Interviewer: The target is a cAMP phosphodiesterase from Synechococcales: MTRLSLAWITASTLGATGLLGATALLGSPALAQSAAAAAKPVSIETMNDLALAAAVNVCELAVEQKLPVQNGVISNAKAITYVVSSVHGSEIAGTGKLEASQIVNGTIVQIVGRVKQGCYAKITAADKKFVDEVIAQFTAQANKQQPKK

The starting design is a 76-residue minibinder: SLLEELKEAYKEYAKSPTPENRKKLKELSDEMLEVYEDFKKNNPDIDPDDDPEMDDMMIQLLDVSFYFFAGKKGQQ

Here is the predicted structure of the unmutated complex.
């Protein structure tokens, strides 16, 4: 019931390494079940948890190790997008099926919003500029898509 | 408050993404965007990012608007 999908796709496609023997025998019933039969939209709550985890990671690396916020945001957004695409059929609850670029861009915005709440005061001026530019770009796009603005 | 109403509507939409809950969330989001834009118009000397309430409103708008602007069309 609390099965993690860590034994995902690679085991069944790469010729069933001995590490995931059940995968080789039946194409991994757990993998097939989680990927094919349970390819249900990811919940918004899970997306929020993933975006929060991503933002905590970005903030930790930016503050403690001076890794640019942009690099951390993009890396985490790609990871979350992989999960949504590979485990959840590219669908978030209530959105219908999304293109990968839509998932990446929306996830970037969600992570950046949480970075702004969490560590904006502690990051460099260059990182603040990135955060501010992402927010400004999103706001401009949102205003264009709402004719009654 | 409008911000608290939006947060509750978001929670309800996340729990049960029905057309009714989506409509309510969108209406509140549009109202908050108007409040934010009116603030900027009425306070041209104040950076909205320096106002804690306007900042929180913008961050909440970022969080919920993914589900309205990222939807149907993948193109810019």
């Amino acid at each position: 019931m609390t099965r993690l999908s860590l034994a995902w796709i690679t085991a069944s496609t790469l010729g069933a390494t001995g590490l995931l023997g059940a995968t080789a025998l039946l194409g991994s019933p757990a993998l097939a079940q989680s990927a094919a039969a349970a390819a249900k939209p990811v919940s918004i709550e899970t997306m929020n948890d993933l975006a929060l985890a991503a933002a905590v990671n970005v903030c930790e690396l930016a503050v403690e190790q001076k890794l640019p916020v942009q690099n951390g945001v993009i890396s985490n957004a790609k990871a979350i997008t992989y999960v949504v695409s590979s485990v959840h059929g590219s669908e978030i609850a209530g959105t219908g099926k999304l293109e990968a670029s839509q998932i990446v861009n929306g996830t970037i915005v969600q992570i950046v919003g949480r970075v702004k709440q969490g560590c904006y005061a502690k990051i460099t001026a260059a990182d603040k500029k990135f955060v501010d530019e992402v927010i400004a770009q999103f706001t401009a796009q949102a205003n264009k898509q709402q004719p009654k603005k | 408050s409008l911000l608290e109403e939006l947060k509750e509507a978001y929670k309800e939409y996340a729990k049960s993404p029905t057309p009714e809950n989506r409509k309510k969330l969108k209406e509140l989001s549009d109202e908050m965007l108007e409040v934010y834009e009116d603030f900027k118009k009425n306070n041209p000397d104040i950076d909205p990012d320096d106002d804690p309430e306007m900042d929180d409103m913008m961050i909440q708008l970022l969080d919920v608007s993914f589900y309205f602007f990222a939807g149907k069309k993948g193109q810019q």

Where do they meet?

Designer: On a mostly helical surface of the target, with hydrophobic patches around Ile44 and Phe138, positive charges at Arg114 and Lys116, and a loop from Ile92 to Thr95. The binder's third helix makes most of the contacts, helped by the other two. Every structure and outcome here is a computed prediction, with no experimental confirmation.

Interviewer: What happens with the binder mutation Phe66 to Pro?

Designer: Predicted binding is improved, and this mutant becomes the working design. In helix 3, Phe66 lies against the target's Ile92, Ile103, Gly106 and Gln110. Proline keeps only Gly106 and Gln110, while the binder's Tyr13 gains contacts with the target loop. Proline usually strains a helix, but its compact ring may fit better here.

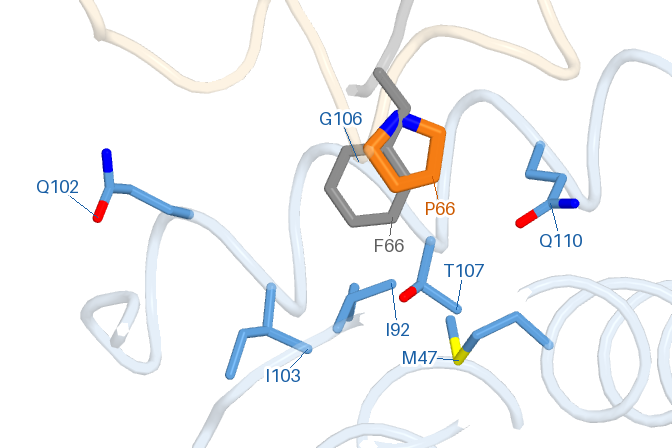
Phe66 to Pro, with the old side chain gray, the new one orange, and target residues including Ile92, Gly106 and Gln110 blue. In every panel, a dashed line is a polar contact in that particular model; only those that persist from model to model count as bonds in the text.

Interviewer: And Pro17 to Met?

Designer: That sharply reduces predicted binding, so Pro17 stays. It sits in the loop after helix 1, resting on the target's Ala93. The mutant cannot be placed reliably on the target, so its contacts are unknown. Perhaps the loop needs proline's rigidity.

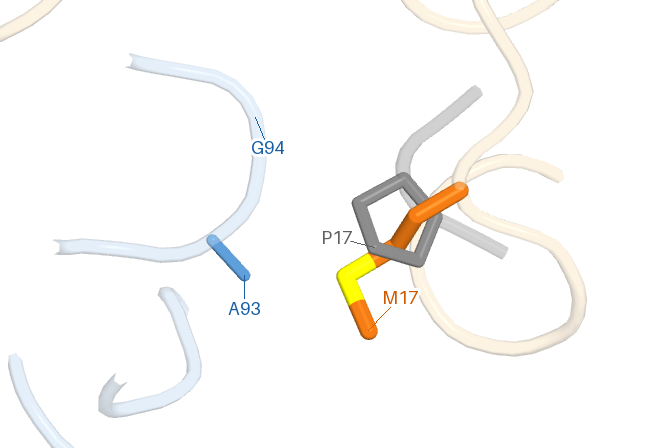
Pro17 to Met, beside target Ala93 and Gly94.

Interviewer: How does Leu61 to Val fare?

Designer: Predicted binding is greatly reduced, and leucine is retained. Leu61 reaches from helix 3 to the target's Phe138, whereas the mutant has no dependable bound arrangement. Valine is shorter and less suited to helices, and either property could be responsible.

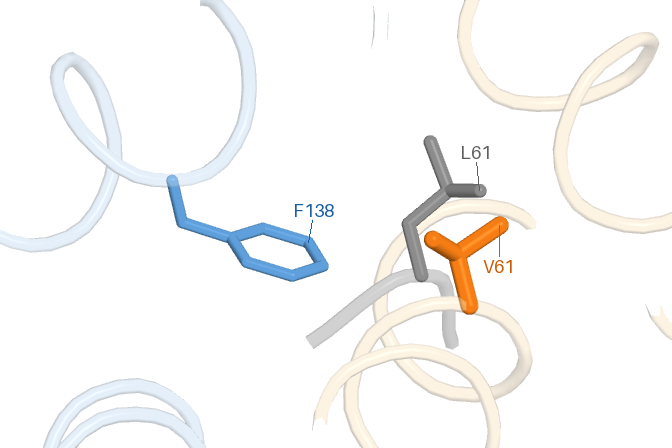
Leu61 to Val, with target Phe138.

Interviewer: What about Asp55 to Gly?

Designer: It reduces predicted binding and is set aside. Asp55, in helix 3, forms a salt bridge with the target's Lys116. Glycine makes no lasting contact, and the binder shifts position. Both the missing charge and a more flexible backbone may contribute.

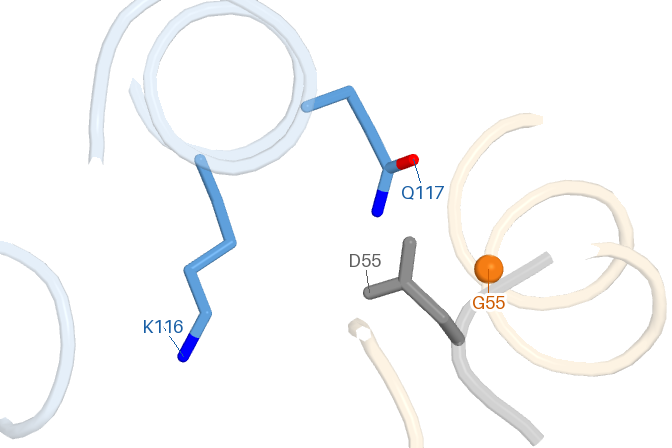
Asp55 to Gly, near target Lys116 and Gln117.

Interviewer: What does Tyr13 to Phe do?

Designer: Predicted binding is greatly improved, and Phe13 joins the working design. Either ring, projecting from helix 1, covers the target's Ile44 and Gly94, but phenylalanine gives up a hydrogen bond to the Ala93 backbone. Among other changes, binder Tyr67 now meets target Met47. Removing the hydroxyl may let the ring settle more comfortably, so a hydrogen bond is not always worth keeping.

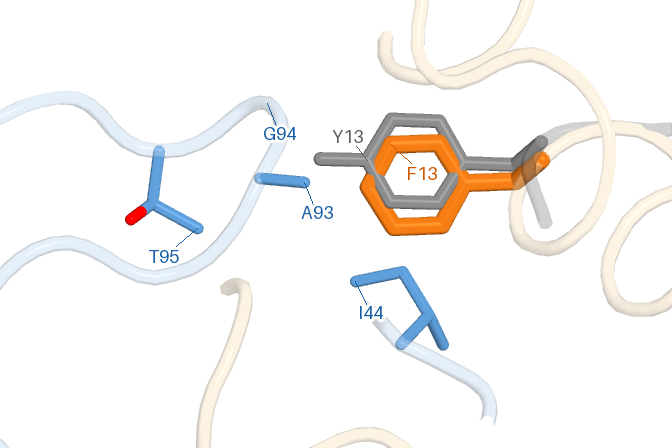
Tyr13 to Phe, among target Ile44, Ala93, Gly94 and Thr95.

Interviewer: And Phe69 to Tyr?

Designer: Predicted binding is essentially unchanged, so the working design stays as it is. Both rings extend from helix 3 onto the target's Phe138 and Ala142. The mutant adds a backbone hydrogen bond to target Gln141, with no evident benefit.

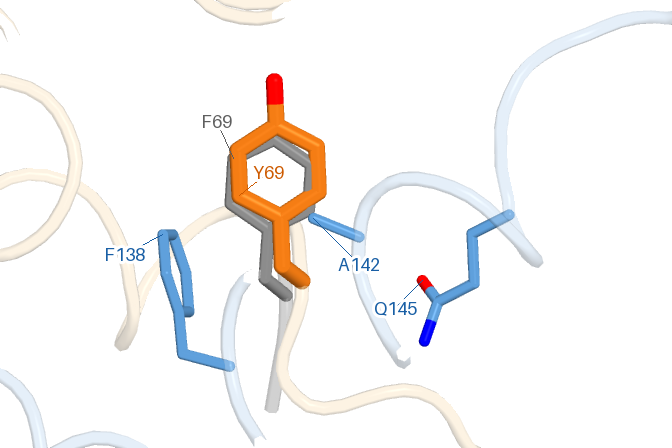
Phe69 to Tyr, with target Phe138, Ala142 and Gln145.

Interviewer: How about Asp30 to Glu?

Designer: Here predicted binding is strongly reduced, and the mutation is not taken up. Either residue, in helix 2, leans on the target's Gln146 and makes a backbone hydrogen bond to it. Binder Tyr67 loses target Met47 and binder Ser65 gains a hydrogen bond, but such small differences do not explain so large a drop.

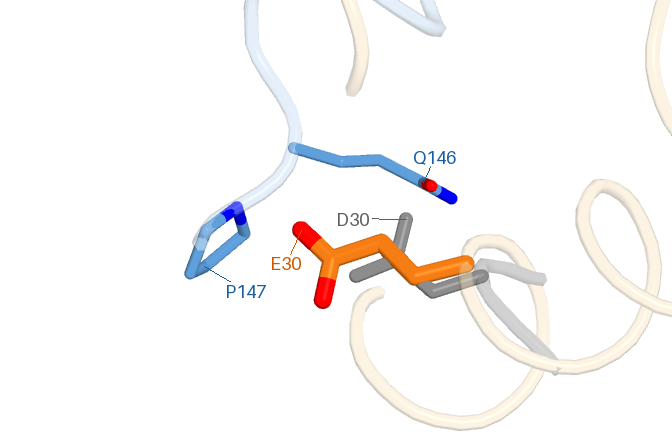
Asp30 to Glu, beside target Gln146 and Pro147.

Interviewer: What comes of Asp49 to His together with Ser65 to Tyr?

Designer: The pair reduces predicted binding, and neither is kept. In a binder loop, His49 still touches the target's Lys116 but lacks aspartate's salt bridge. In helix 3, Tyr65 keeps target Phe138 and trades Val109 for Ala142. The binder moves, and its Asp47 pairs with Lys116 as Asp55 lets go. The loss cannot be assigned to either mutation alone.

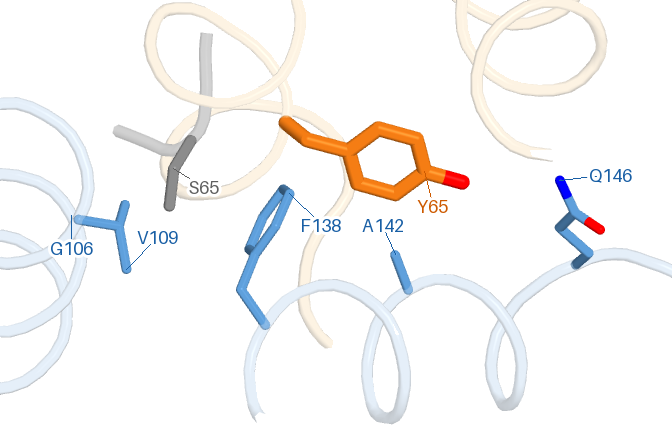
Ser65 to Tyr, near target Val109, Phe138 and Ala142.

Interviewer: And Arg22 to Gly?

Designer: Predicted binding is much reduced, so arginine remains. From helix 2, Arg22 hydrogen-bonds to the backbone of the target's Gly94. Glycine holds no stable contact, and the salt bridge from binder Asp55 to target Lys116 also disappears. Beyond removing a link to the target loop, glycine may loosen the helix.

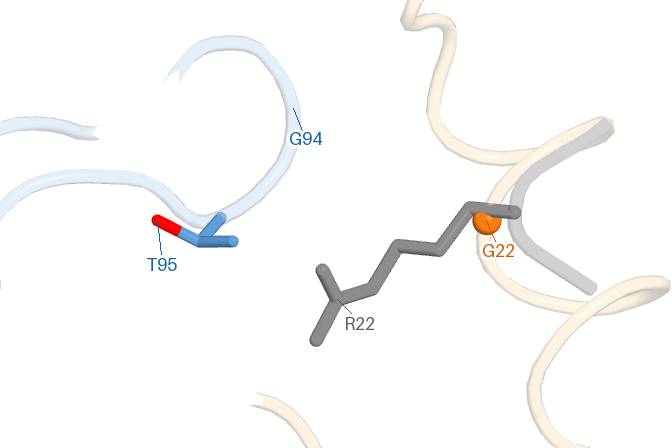
Arg22 to Gly, with target Gly94 and Thr95.

Interviewer: What is the effect of Phe68 to Leu?

Designer: It improves predicted binding and is carried forward. Phe68, in helix 3, only grazes the target's Gln145, and leucine has no consistent target contact. Elsewhere, binder Ser65 gains hydrogen bonds to the target backbone at Gly106 and Gln110, while binder Arg22 and Asp63 lose bonds to Gly94 and Gln110, respectively. The benefit is probably indirect, perhaps through how the helix sits.

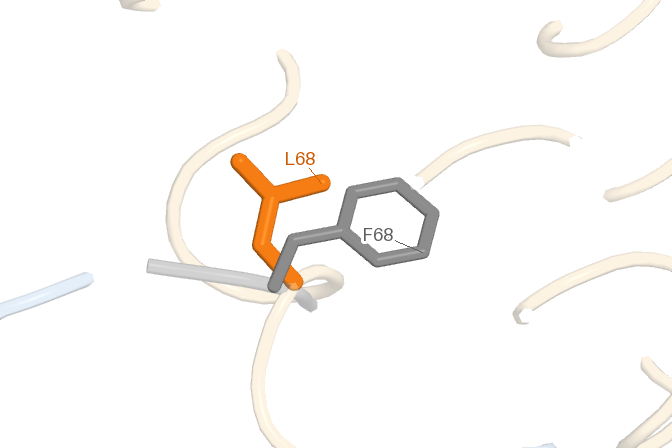
Phe68 to Leu, with no target residue near enough to show.

Interviewer: With Leu68 in place, what does Asp30 to Glu do?

Designer: It leaves predicted binding about the same, and the working design keeps Asp30. Aspartate now makes no persistent contact, whereas the longer glutamate reaches the target's Gln146 and restores the backbone hydrogen bond. Losses elsewhere, including binder Ile59 against target Lys116, may offset that. The same mutation can behave very differently as its surroundings change.

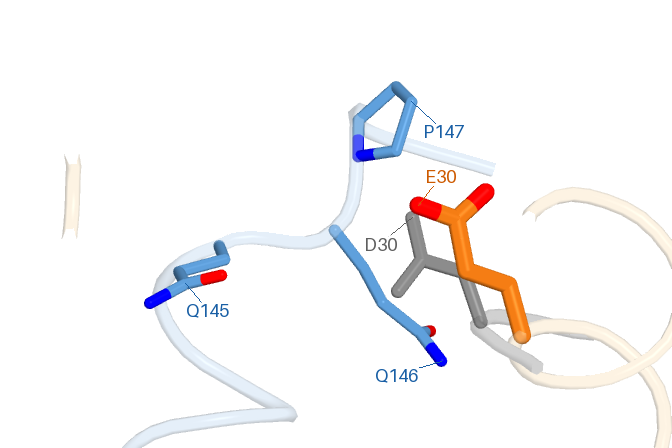
Asp30 to Glu, near target Gln145, Gln146 and Pro147.

Interviewer: How does Glu37 to Thr compare?

Designer: There is no real change in predicted binding, and Glu37 stays. Both side chains merely brush the target's Thr139 and Asn143 from helix 2, which suggests that little depends on this position in this design.

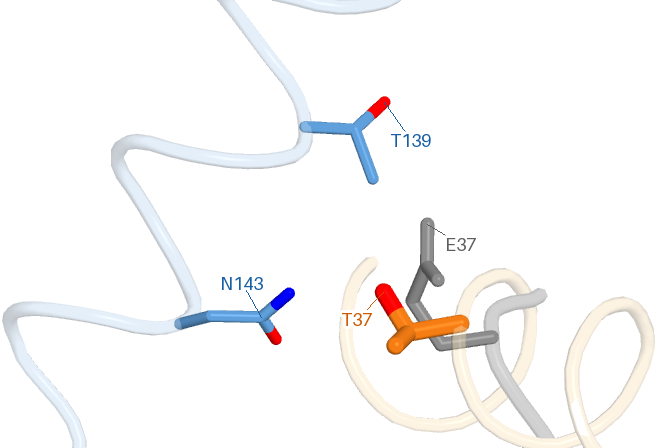
Glu37 to Thr, beside target Thr139 and Asn143.

Interviewer: And Leu33 to Ile?

Designer: Predicted binding holds about level, so leucine is kept. Leu33, also in helix 2, touches the target's Thr139 and Ala142. Isoleucine retains only Ala142, but binder Tyr36 picks up Thr139, possibly compensating.

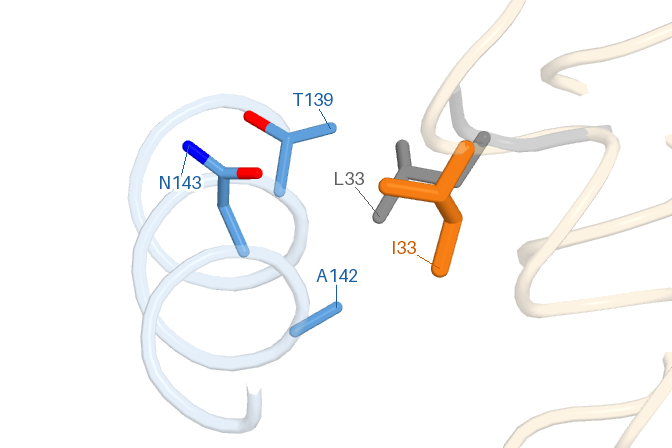
Leu33 to Ile, with target Thr139, Ala142 and Asn143.

Interviewer: What about Pro66 to Met?

Designer: Predicted binding is reduced, and proline remains. Methionine keeps the target's Gly106, loses Gln110, and stretches to Ile92, Leu98 and Ile103, while the binder's Arg22, Leu33 and Ile59 lose contacts. Like phenylalanine, it reaches farther than proline yet does less well, suggesting that bulk here compromises the fit elsewhere.

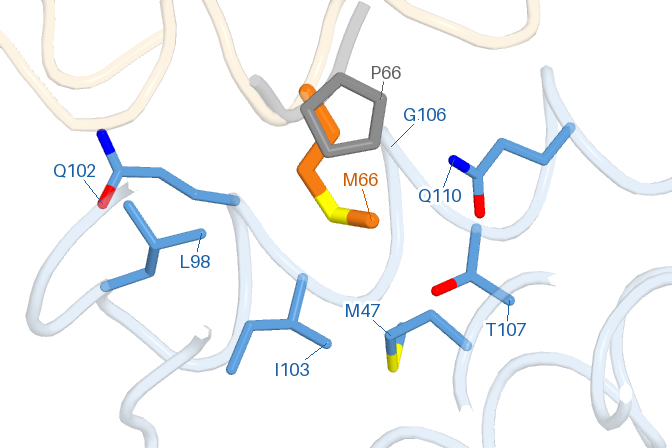
Pro66 to Met, with the old binder overlaid on the new pose, near target Leu98, Ile103, Gly106 and Gln110.

Interviewer: What happens with Leu62 to Trp plus Phe69 to Asn?

Designer: Predicted binding is severely reduced, and both are dropped. In helix 3, Leu62 nestles among the target's Val109, Gly113, Ile135 and Phe138, while Phe69 currently rests on Gln102. No trustworthy placement emerges for the mutant. Tryptophan may be too large, or asparagine too small and polar, but their effects cannot be separated.

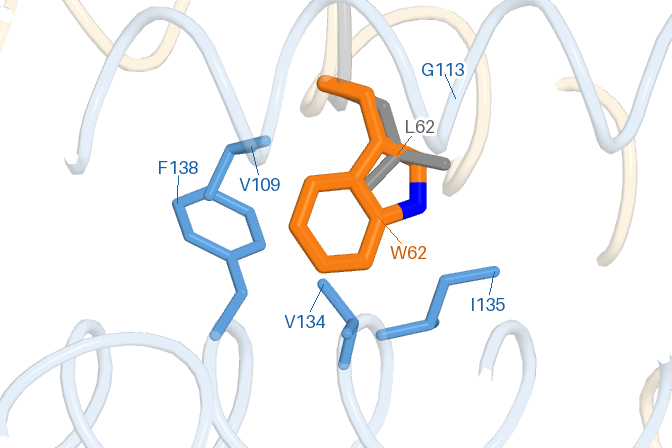
Leu62 to Trp, among target Val109, Gly113, Ile135 and Phe138.

Interviewer: And Asp30 to Glu combined with Phe69 to Tyr?

Designer: Together they improve predicted binding, and both enter the working design. Unlike Asp30, Glu30 lies against the target's Gln146 and Pro147, with a backbone hydrogen bond to Gln146. The ring at 69 moves from target Gln102 to Phe138 and Ala142, and binder Glu37 gains a hydrogen bond to target Asn143. Neither mutation helps singly, so they may cooperate along this stretch of the target, although Tyr69 alone appears only in a design without Leu68.

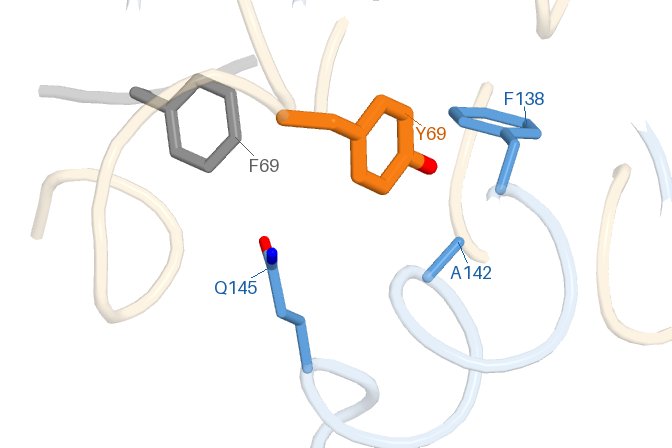
Phe69 to Tyr, with the old binder overlaid on the new pose, beside target Phe138, Ala142 and Gln145.

Interviewer: How does Ile59 to Asn fare?

Designer: It reduces predicted binding, so Ile59 stays. Both residues contact the target's Gln117 from helix 3. Asparagine adds a hydrogen bond to target Lys116, but binder Asp49 loses its salt bridge to that lysine. Exchanging a charged partner for a neutral one may be a poor trade.

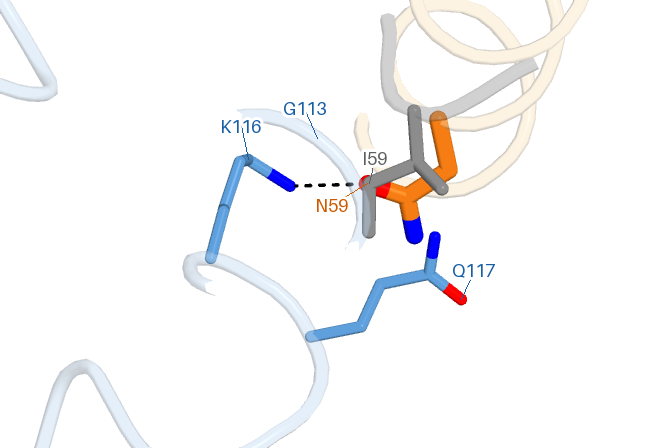
Ile59 to Asn, with target Gly113, Lys116 and Gln117.

Interviewer: Which design ranks highest overall?

Designer: The one carrying Tyr13 to Phe, Asp30 to Glu, Phe66 to Pro, Phe68 to Leu and Phe69 to Tyr. Its predicted binding is greatly improved over the start, and its interface is modelled with confidence.

Its sequence is: SLLEELKEAYKEFAKSPTPENRKKLKELSEEMLEVYEDFKKNNPDIDPDDDPEMDDMMIQLLDVSPYLYAGKKGQQ

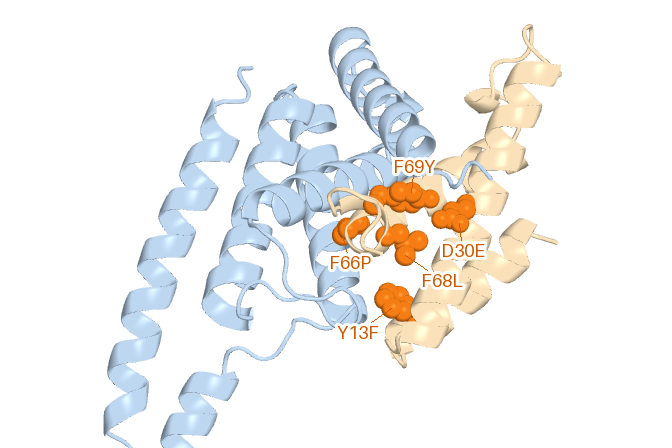
The whole final complex, with the target pale blue, the binder pale orange, and side chains that differ from the start as orange spheres.

Interviewer: So what does this target want from a binder?

Designer: The predictions favor a hydrophobic face on helix 3, with Met58, Leu61, Leu62 and Tyr69 gathered around the target's Phe138, and compact Pro66 against its Gly106 and Gln110. The binder's Phe13 and Tyr67 supply aromatic rings for the target's Ile44 patch, with no hydroxyl preferred at 13, and Pro17 rests on target Ala93.

They also favor acidic partners for the target's positive charges: Asp49 and Asp55 for Lys116, and Asp63 for Arg114. At the edge, the binder's Leu68 is preferred to phenylalanine, and Glu30 is favored only alongside Tyr69, while positions 33 and 37 tolerate the substitutions tried.

The predictions argue against glycine at binder positions 22 and 55, methionine at 17, valine at 61, asparagine at 59 and bulky residues at 66. They also discourage judging a mutation by the contacts it adds without checking what the rest of the interface gives up.